# Substitutions in a minibinder against an ester cyclase

The target was an ester cyclase, and the binder was a 67-residue minibinder with three helices.

Target sequence: MSTANNKRLMKRFVEFINTSSEVLSKELIATEAKFFVPGQKEPLEGPTGYLNIINMMRSGFSDIQWELEDMVAEDNQIAARFTMRGTHDGLFFNVPATFRTIEVKAVNFYKFYNDQIIEEFGQPDLLNLLQQIGALPSMN

Starting binder sequence: SLSFSERFDIVLEHLKKLKKQGIKKSEEELEQMVAYFMFIQDGEGKKNFTPELVKAILAELLRRANQ

Backbone model:
């Protein structure tokens, strides 16, 4: 309900994504929640939908961790800045493991209802990620 | 480019890190990681590697990571 409460939920959400806790996913994510990710026309849905997003990232970066840098809250929304860090140790976007480390920024918008996330619109810096693992030229 | 020995040590160090953090990868994922990084990616690896060689290298990496 309050912005302070939503900020507390965001910190628990960070724990969820860094641990892939199925229990936390069901606690923090509404069954009908919509997760809009770049490159997909249809949103992923619910706790399982978000776990699939995390698992896709971990397939390329098994040690990936999200650091919550900052957030602003108003009404039922939070805008959050993240840094993602990991080692490229698996196939990702058809790029085999390079063992390069990544440090990639993301800005995500969250909506809350009844102490659960009902929506995320996410924008990770995928260009920078692909440059860091050598899939795209960094110099142009 | 990195030598085979240098790539072996990079993978070994990473496996030690994953073990310390409690992160698990399937044997298939580990085999693919070894195949790509140690034999395919640099172009200087063995041109005729086999699944058996990959498994043998992975077994040695895991043995050392568990010491």
């Amino acid at each position: 309900m309050s912005t302070a409460n939503n900020k507390r939920l965001m910190k628990r959400f960070v724990e969820f994504i860094n641990t892939s806790s199925e229990v936390l996913s069901k606690e923090l994510i509404a069954t009908e929640a919509k997760f809009f990710v770049p490159g997909q026309k249809e949103p992923l849905e619910g706790p399982t939908g978000y776990l699939n997003i995390i698992n896709m990232m971990r397939s390329g970066f098994s040690d990936i961790q999200w650091e919550l840098e900052d957030m602003v809250a108003e009404d039922n929304q939070i805008a959050a800045r993240f840094t993602m860090r990991g080692t490229h140790d698996g196939l990702f976007f058809n790029v085999p493991a390079t063992f390069r480390t990544i440090e990639v920024k993301a800005v995500n918008f969250y909506k809350f209802y009844n102490d659960q996330i009902i929506e995320e619109f996410g924008q990770p810096d995928l260009l920078n990620l692909l440059q860091q693992i050598g899939a795209l030229p960094s110099m142009n | 480019s990195l030598s085979f020995s240098e790539r072996f040590d990079i993978v070994l160090e990473h496996l030690k890190k994953l073990k310390k953090q409690g992160i698990k990868k399937s044997e298939e994922e580990l085999e693919q990681m070894v195949a790509y990084f140690m034999f395919i990616q640099d172009g200087e690896g063995k041109k005729n590697f086999t699944p058996e060689l990959v498994k043998a290298i992975l077994a040695e990496l895991l043995r050392r990571a568990n010491q």

The site comprised target strand residues Q65, T87 and F99 and loop residues S62, D63, D89, P96, A97 and T98. All structures and binding changes came from a model's predictions for each variant's interface, not from measurement. Each binder mutant was made from and compared with the baseline, the best design up to that point, and its substitutions were discarded unless stated otherwise.

## Mutant 1

The substitutions were Q to M at position 21 in helix 1, which grazed target D63, and F to Y at position 37 in helix 2, which lay against target T98 and F99. Predicted affinity was higher, and both were kept. M21 rested more fully against D63, while Y37 preserved the ring's contacts. Closer packing may have helped, though neither substitution was tested alone.

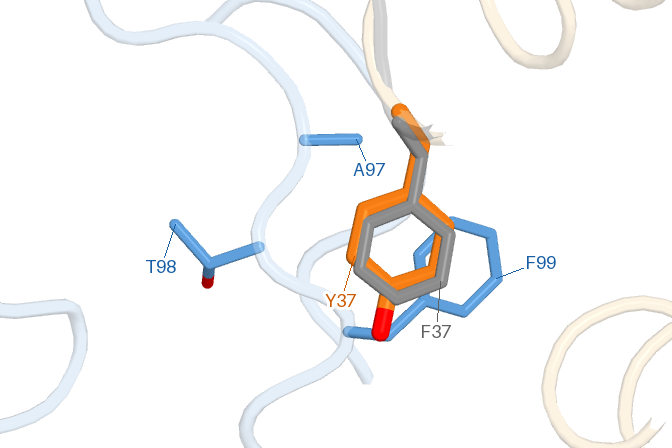
F to Y at position 37, with the old side chain gray, the new one orange and target A97, T98 and F99 blue. Here and below, any dashes link polar atoms that lie close in one sampled model; only those that persist from model to model count as bonds in the text.

## Mutant 2

Y to F at position 37, beside target T98 and F99, accompanied F to Y at position 49, a loop site without stable target contacts. Predicted affinity was essentially unchanged. F37 touched the same residues, suggesting that the hydroxyl mattered little.

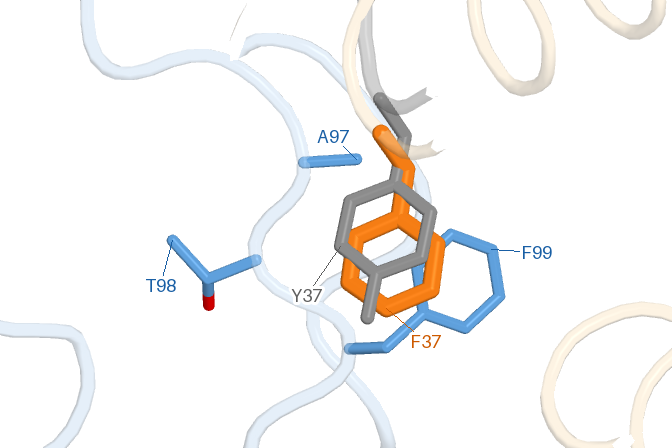
Y to F at position 37, beside target A97, T98 and F99.

## Mutant 3

I to G at position 23 altered a loop residue touching target S62 and D63, and M to N at position 33 altered a helix 2 residue touching target F99. The pair was predicted to destabilize the complex. G23 lost its contacts, and N33 left F99 and hydrogen-bonded to the target D89 backbone. Binder I10 also left F99. Lost nonpolar packing probably outweighed new contacts along helix 1.

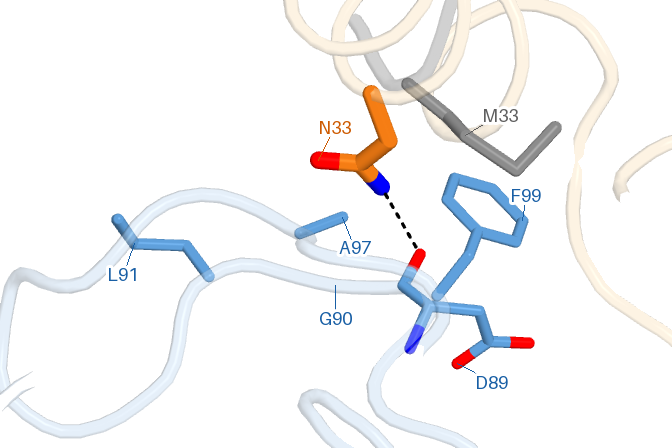
M to N at position 33, near target D89, A97 and F99.

## Mutant 4

This mutant combined Y to I at position 36, which touched target P96, with Q to K at position 41, which touched target T98 and hydrogen-bonded to the P96 and A97 backbone. Predicted affinity was much lower. The binder could not be placed reliably, so loss of those hydrogen bonds remained only a possible cause.

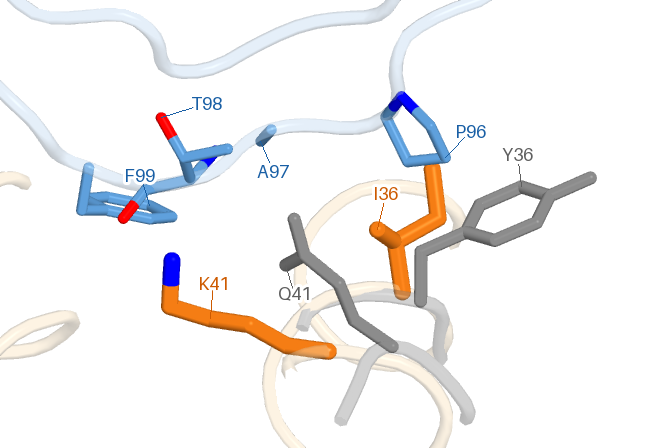
Y to I at position 36 and Q to K at position 41, overlaid on the baseline pose near target P96, A97 and T98.

## Mutant 5

K to R at position 25, a loop contact with target S62, was paired with Y to F at position 36, against target P96. The predicted stability of the complex hardly moved. R25 formed a salt bridge with target D89 and hydrogen bonds to the backbone of target R58 and S59, while F36 stayed on P96. The added bonds brought no evident net benefit.

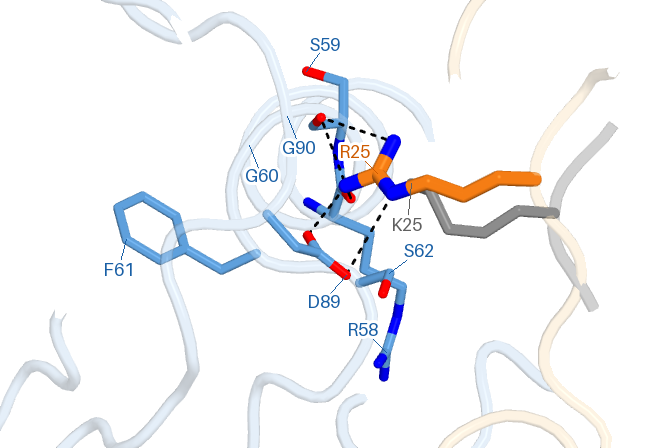
K to R at position 25, near target R58, S59, S62 and D89.

## Mutant 6

H to L at position 14 came with K to N at position 25. Binder H14 had touched target T87, D89 and F99 and hydrogen-bonded to D89, while K25 had touched target S62. The substitutions were predicted to destabilize the complex greatly, and no dependable binding mode emerged. Leucine's inability to make that hydrogen bond may have contributed.

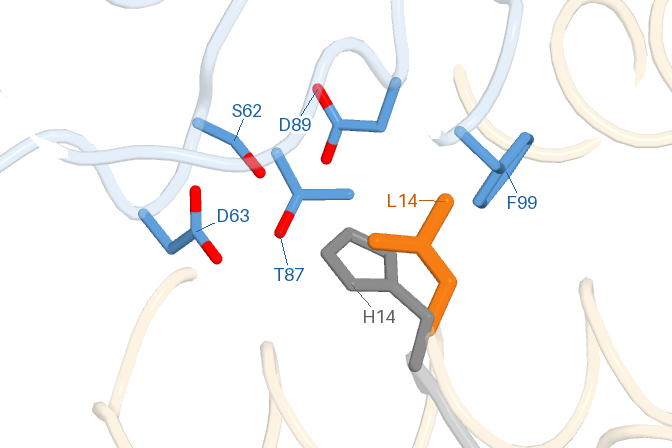
H to L at position 14, overlaid on the baseline pose near target T87, D89 and F99.

## Mutant 7

The substitutions were L to T at position 18, which brushed target S62, D63 and D89, and I to W at position 23, which sat against S62 and D63. Predicted affinity fell sharply, and the binder's placement became uncertain. Tryptophan may have been too bulky, or threonine too polar.

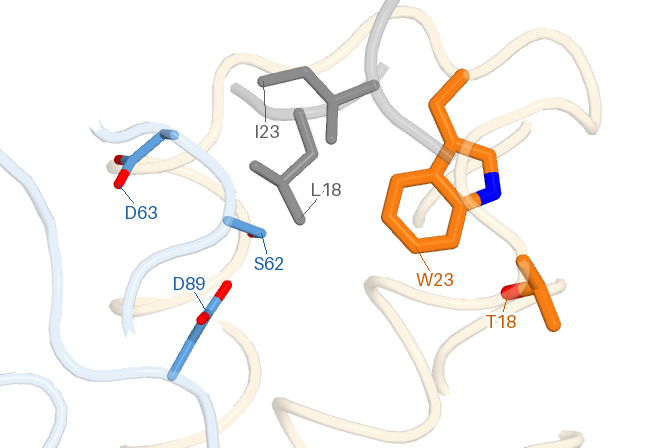
L to T at position 18 and I to W at position 23, overlaid on the baseline pose near target S62, D63 and D89.

## Mutant 8

E to S at position 29 changed a helix 2 residue with no persistent target contact. It was predicted to stabilize the complex and entered the baseline. S29 also stayed off the target, but binder K25 gained contact with target D89. Removing a nearby negative charge may have freed the lysine to approach that aspartate.

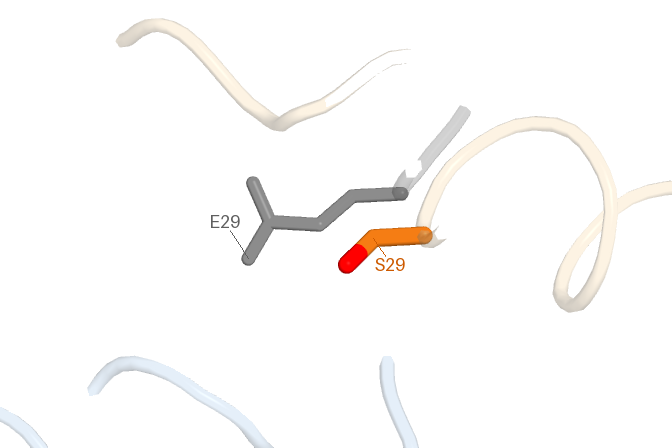
E to S at position 29, with no target residue close enough to draw.

## Mutant 9

I to V at position 10 shortened a side chain touching target F99, and Y to L at position 36 replaced the ring against target P96. Much lower affinity was predicted. Both new residues kept those partners, although binder M33 lost contact with target D89. The contacts did not explain so large an effect.

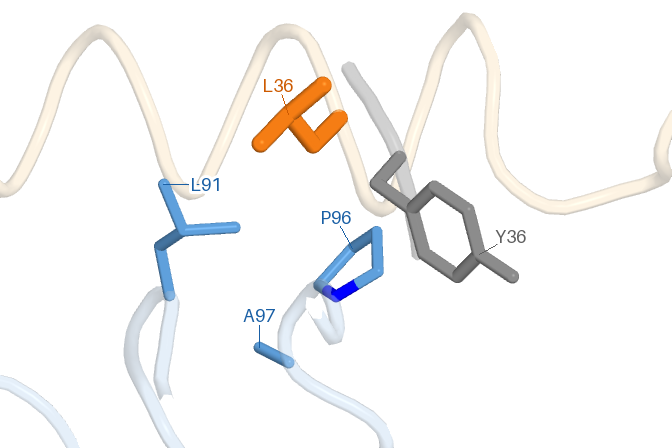
Y to L at position 36, near target L91, P96 and A97.

## Mutant 10

H to Y at position 14 enlarged the residue bonded to target D89, and Y to W at position 37 enlarged the ring on target T98 and F99. Together they were predicted to destabilize the complex severely. No reliable arrangement was found, perhaps because the larger rings crowded F99.

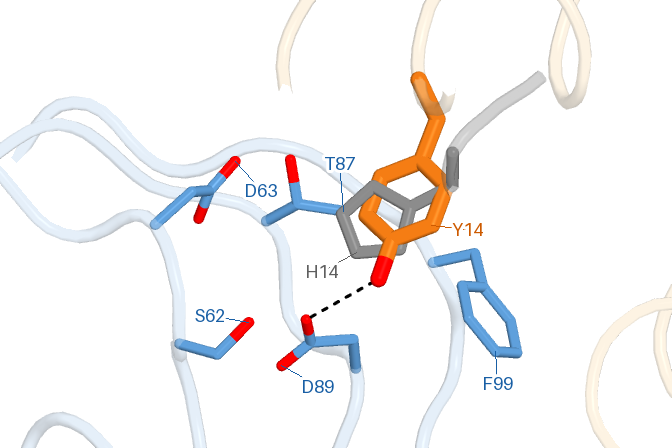
H to Y at position 14, near target T87, D89 and F99.

## Mutant 11

M to L at position 33, which contacted target D89 and F99, accompanied Y to M at position 37, which contacted target T98 and F99. Predicted affinity was far lower, and the binding geometry was unresolved. Reshaping two neighbors of F99 at once may have spoiled the fit around its ring.

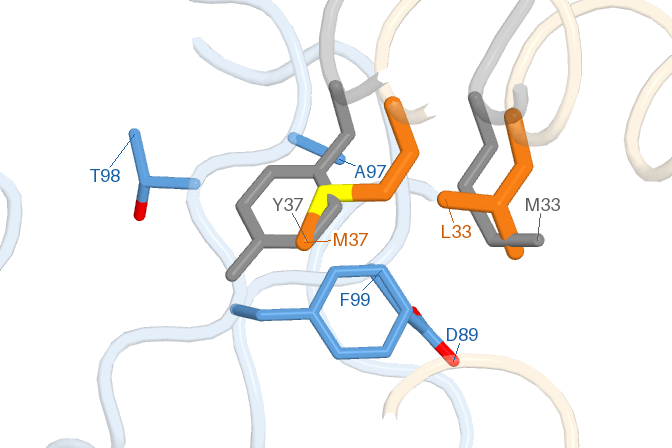
M to L at position 33 and Y to M at position 37, near target D89, T98 and F99.

## Mutant 12

Helix 2 received L to M at position 30, which lacked stable target contacts, and Y to A at position 36, which touched target P96. Predicted affinity rose, and this mutant became the baseline. A36 still reached P96, while M30 remained off the interface. A ring at position 36 thus appeared dispensable, but the contacts did not reveal which substitution helped.

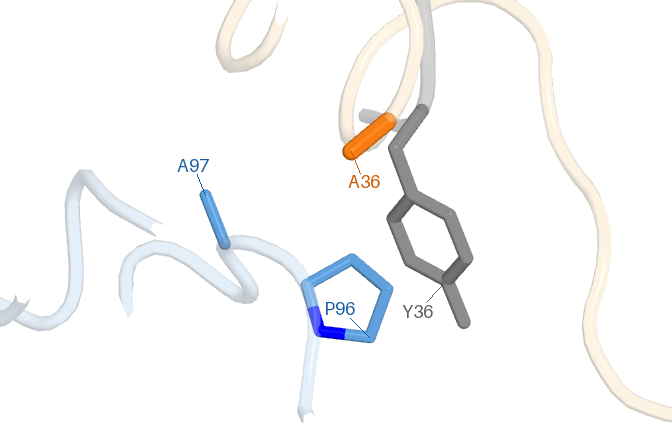
Y to A at position 36, beside target P96 and A97.

## Mutant 13

H to F at position 14 replaced the histidine that lay among target T87, D89 and F99 and bonded to D89. This was predicted to destabilize the complex. F14 kept the packing and reached target D63, but made no hydrogen bond. Binder K25 also lost its bonds to target S62 and the D89 backbone, suggesting that histidine supported a polar network that a nonpolar ring could not.

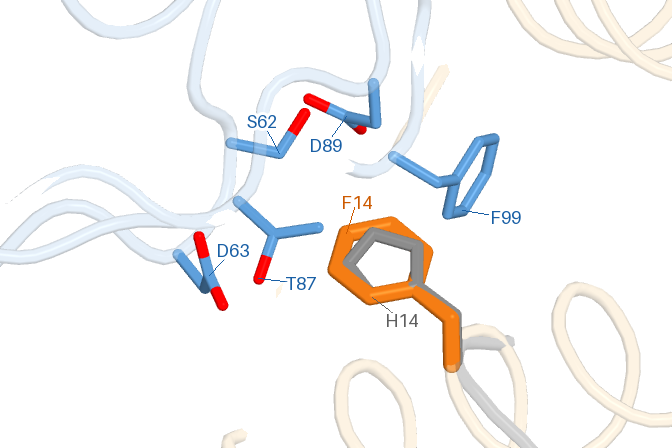
H to F at position 14, near target D63, T87, D89 and F99.

## Mutant 14

K to N at position 25 was combined with Y to L at position 37. Binder K25 had hydrogen-bonded to target S62 and the D89 backbone and formed a salt bridge with D89; Y37 had covered target T98 and F99. Predicted affinity dropped steeply. N25 retained only the S62 bond and L37 only the F99 contact, so either loss could have contributed.

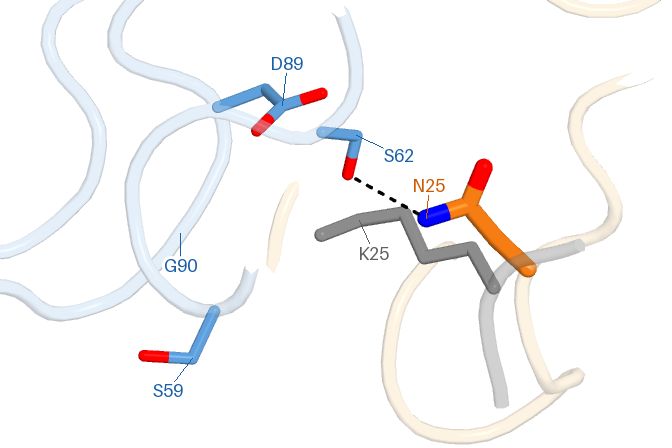
K to N at position 25, near target S62 and D89.

## Mutant 15

L to M at position 18 changed a helix 1 residue resting against target S62. The mutant had lower predicted affinity. M18 still touched S62, so the contacts offered no explanation.

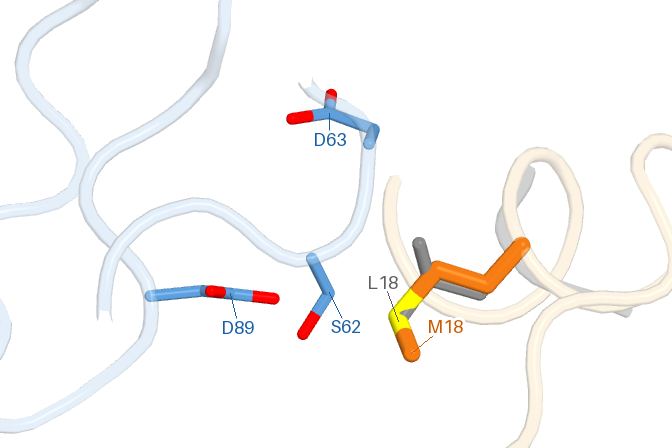
L to M at position 18, near target S62, D63 and D89.

## Mutant 16

K to E at position 17 reversed the charge of a helix 1 residue salt-bridged to target D63. The reversal was predicted to destabilize the complex. E17 made no lasting target contact, consistent with losing the attraction to the aspartate.

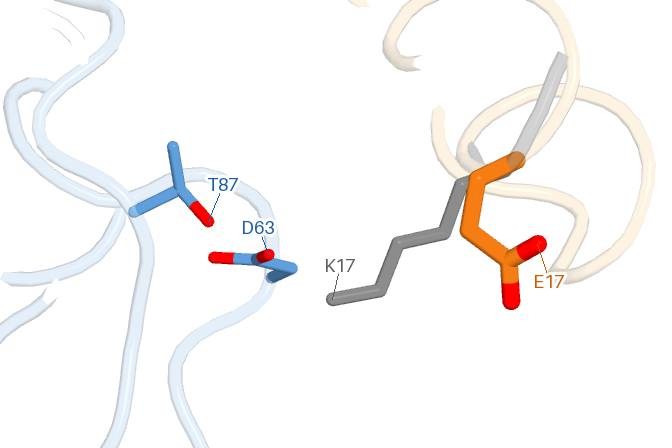
K to E at position 17, near target D63 and T87.

## Mutant 17

L to Q at position 53 placed a polar residue at a helix 3 site with no regular target contact. Predicted affinity was higher, and the substitution was carried forward. Binder Q53 did not engage the target either, so any benefit was presumably indirect.

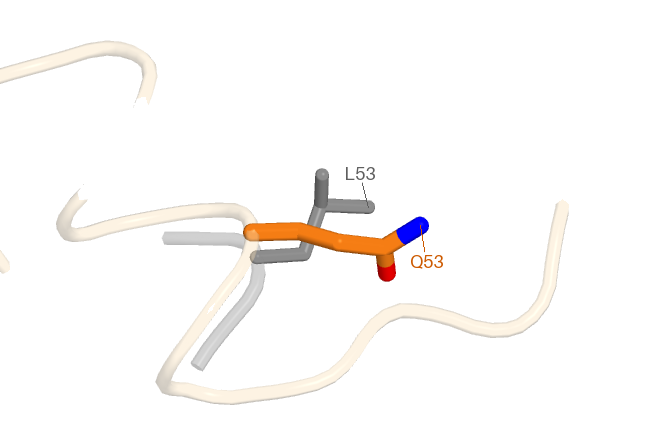
L to Q at position 53, with no target residue close enough to draw.

## Mutant 18

V to I at position 11, against target F99, came with A to V at position 65, off the interface in helix 3. Predicted affinity stayed about level. I11 kept the F99 contact, and binder A36 regained a lapsed contact with target P96. Position 11 apparently had room for a slightly larger side chain.

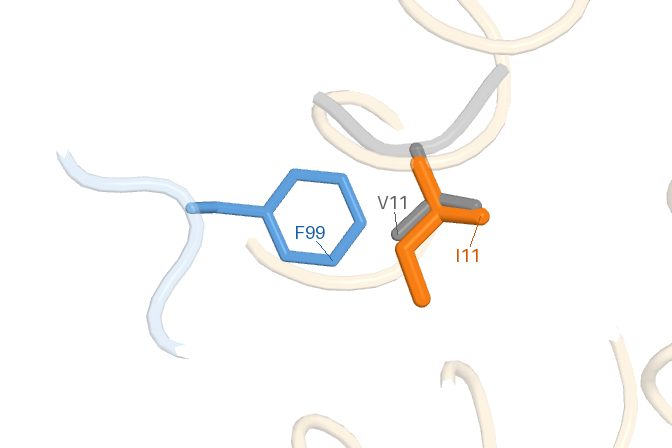
V to I at position 11, beside target F99.

## Mutant 19

K to E at position 25 replaced the lysine bonded to target S62 and D89. It was predicted to destabilize the complex strongly. E25 still hydrogen-bonded to S62, but lost both the backbone bond and the salt bridge to D89. Its negative charge lay near that aspartate, probably turning attraction into repulsion.

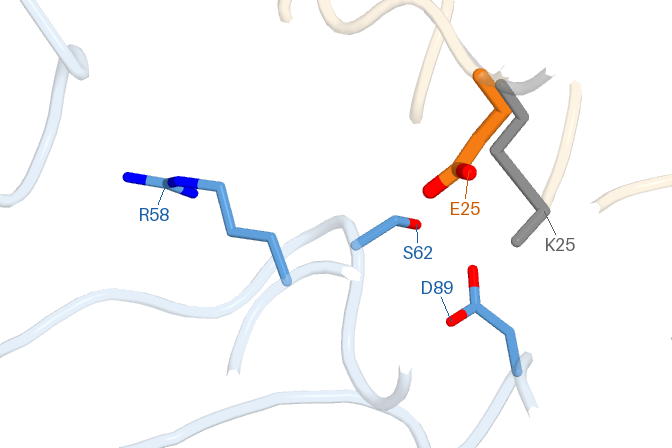
K to E at position 25, near target R58, S62 and D89.

## Final design and target preferences

Mutant 17 was the best design, with much higher predicted affinity than the start and a confidently modelled interface. It carried the new residues M21, S29, M30, A36, Y37 and Q53.

Final binder sequence: SLSFSERFDIVLEHLKKLKKMGIKKSEESMEQMVAAYMFIQDGEGKKNFTPEQVKAILAELLRRANQ

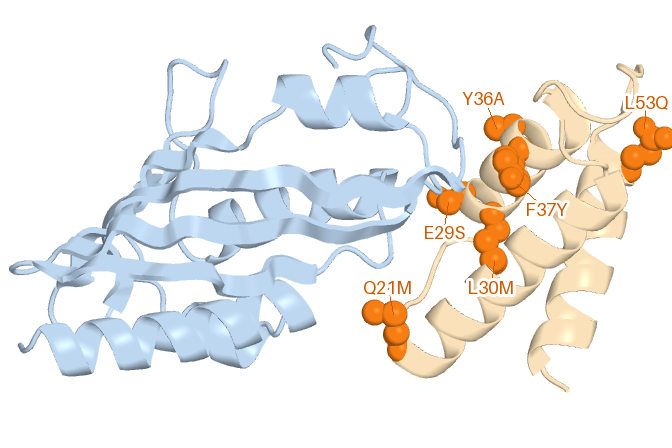
The final complex, with the target pale blue, the binder pale orange and side chains that differ from the start as orange spheres.

The predictions favored a binder that surrounded target F99 with nonpolar side chains at positions 10, 11 and 33 and tyrosine or phenylalanine at 37. The target's acidic loop residues were best matched by histidine at 14 and lysine or arginine at 25 for D89, and by lysine at 17 for D63. Binder L18, M21 and I23 supplied packing along target S62 and D63, and alanine sufficed at position 36.

Single substitutions argued against negative charge at 17 or 25, phenylalanine at 14 and methionine at 18. Less certainly, because they arose in pairs, the predictions also disfavored glycine or tryptophan at 23, asparagine or leucine at 33, leucine or isoleucine at 36, and a nonaromatic or oversized side chain at 37.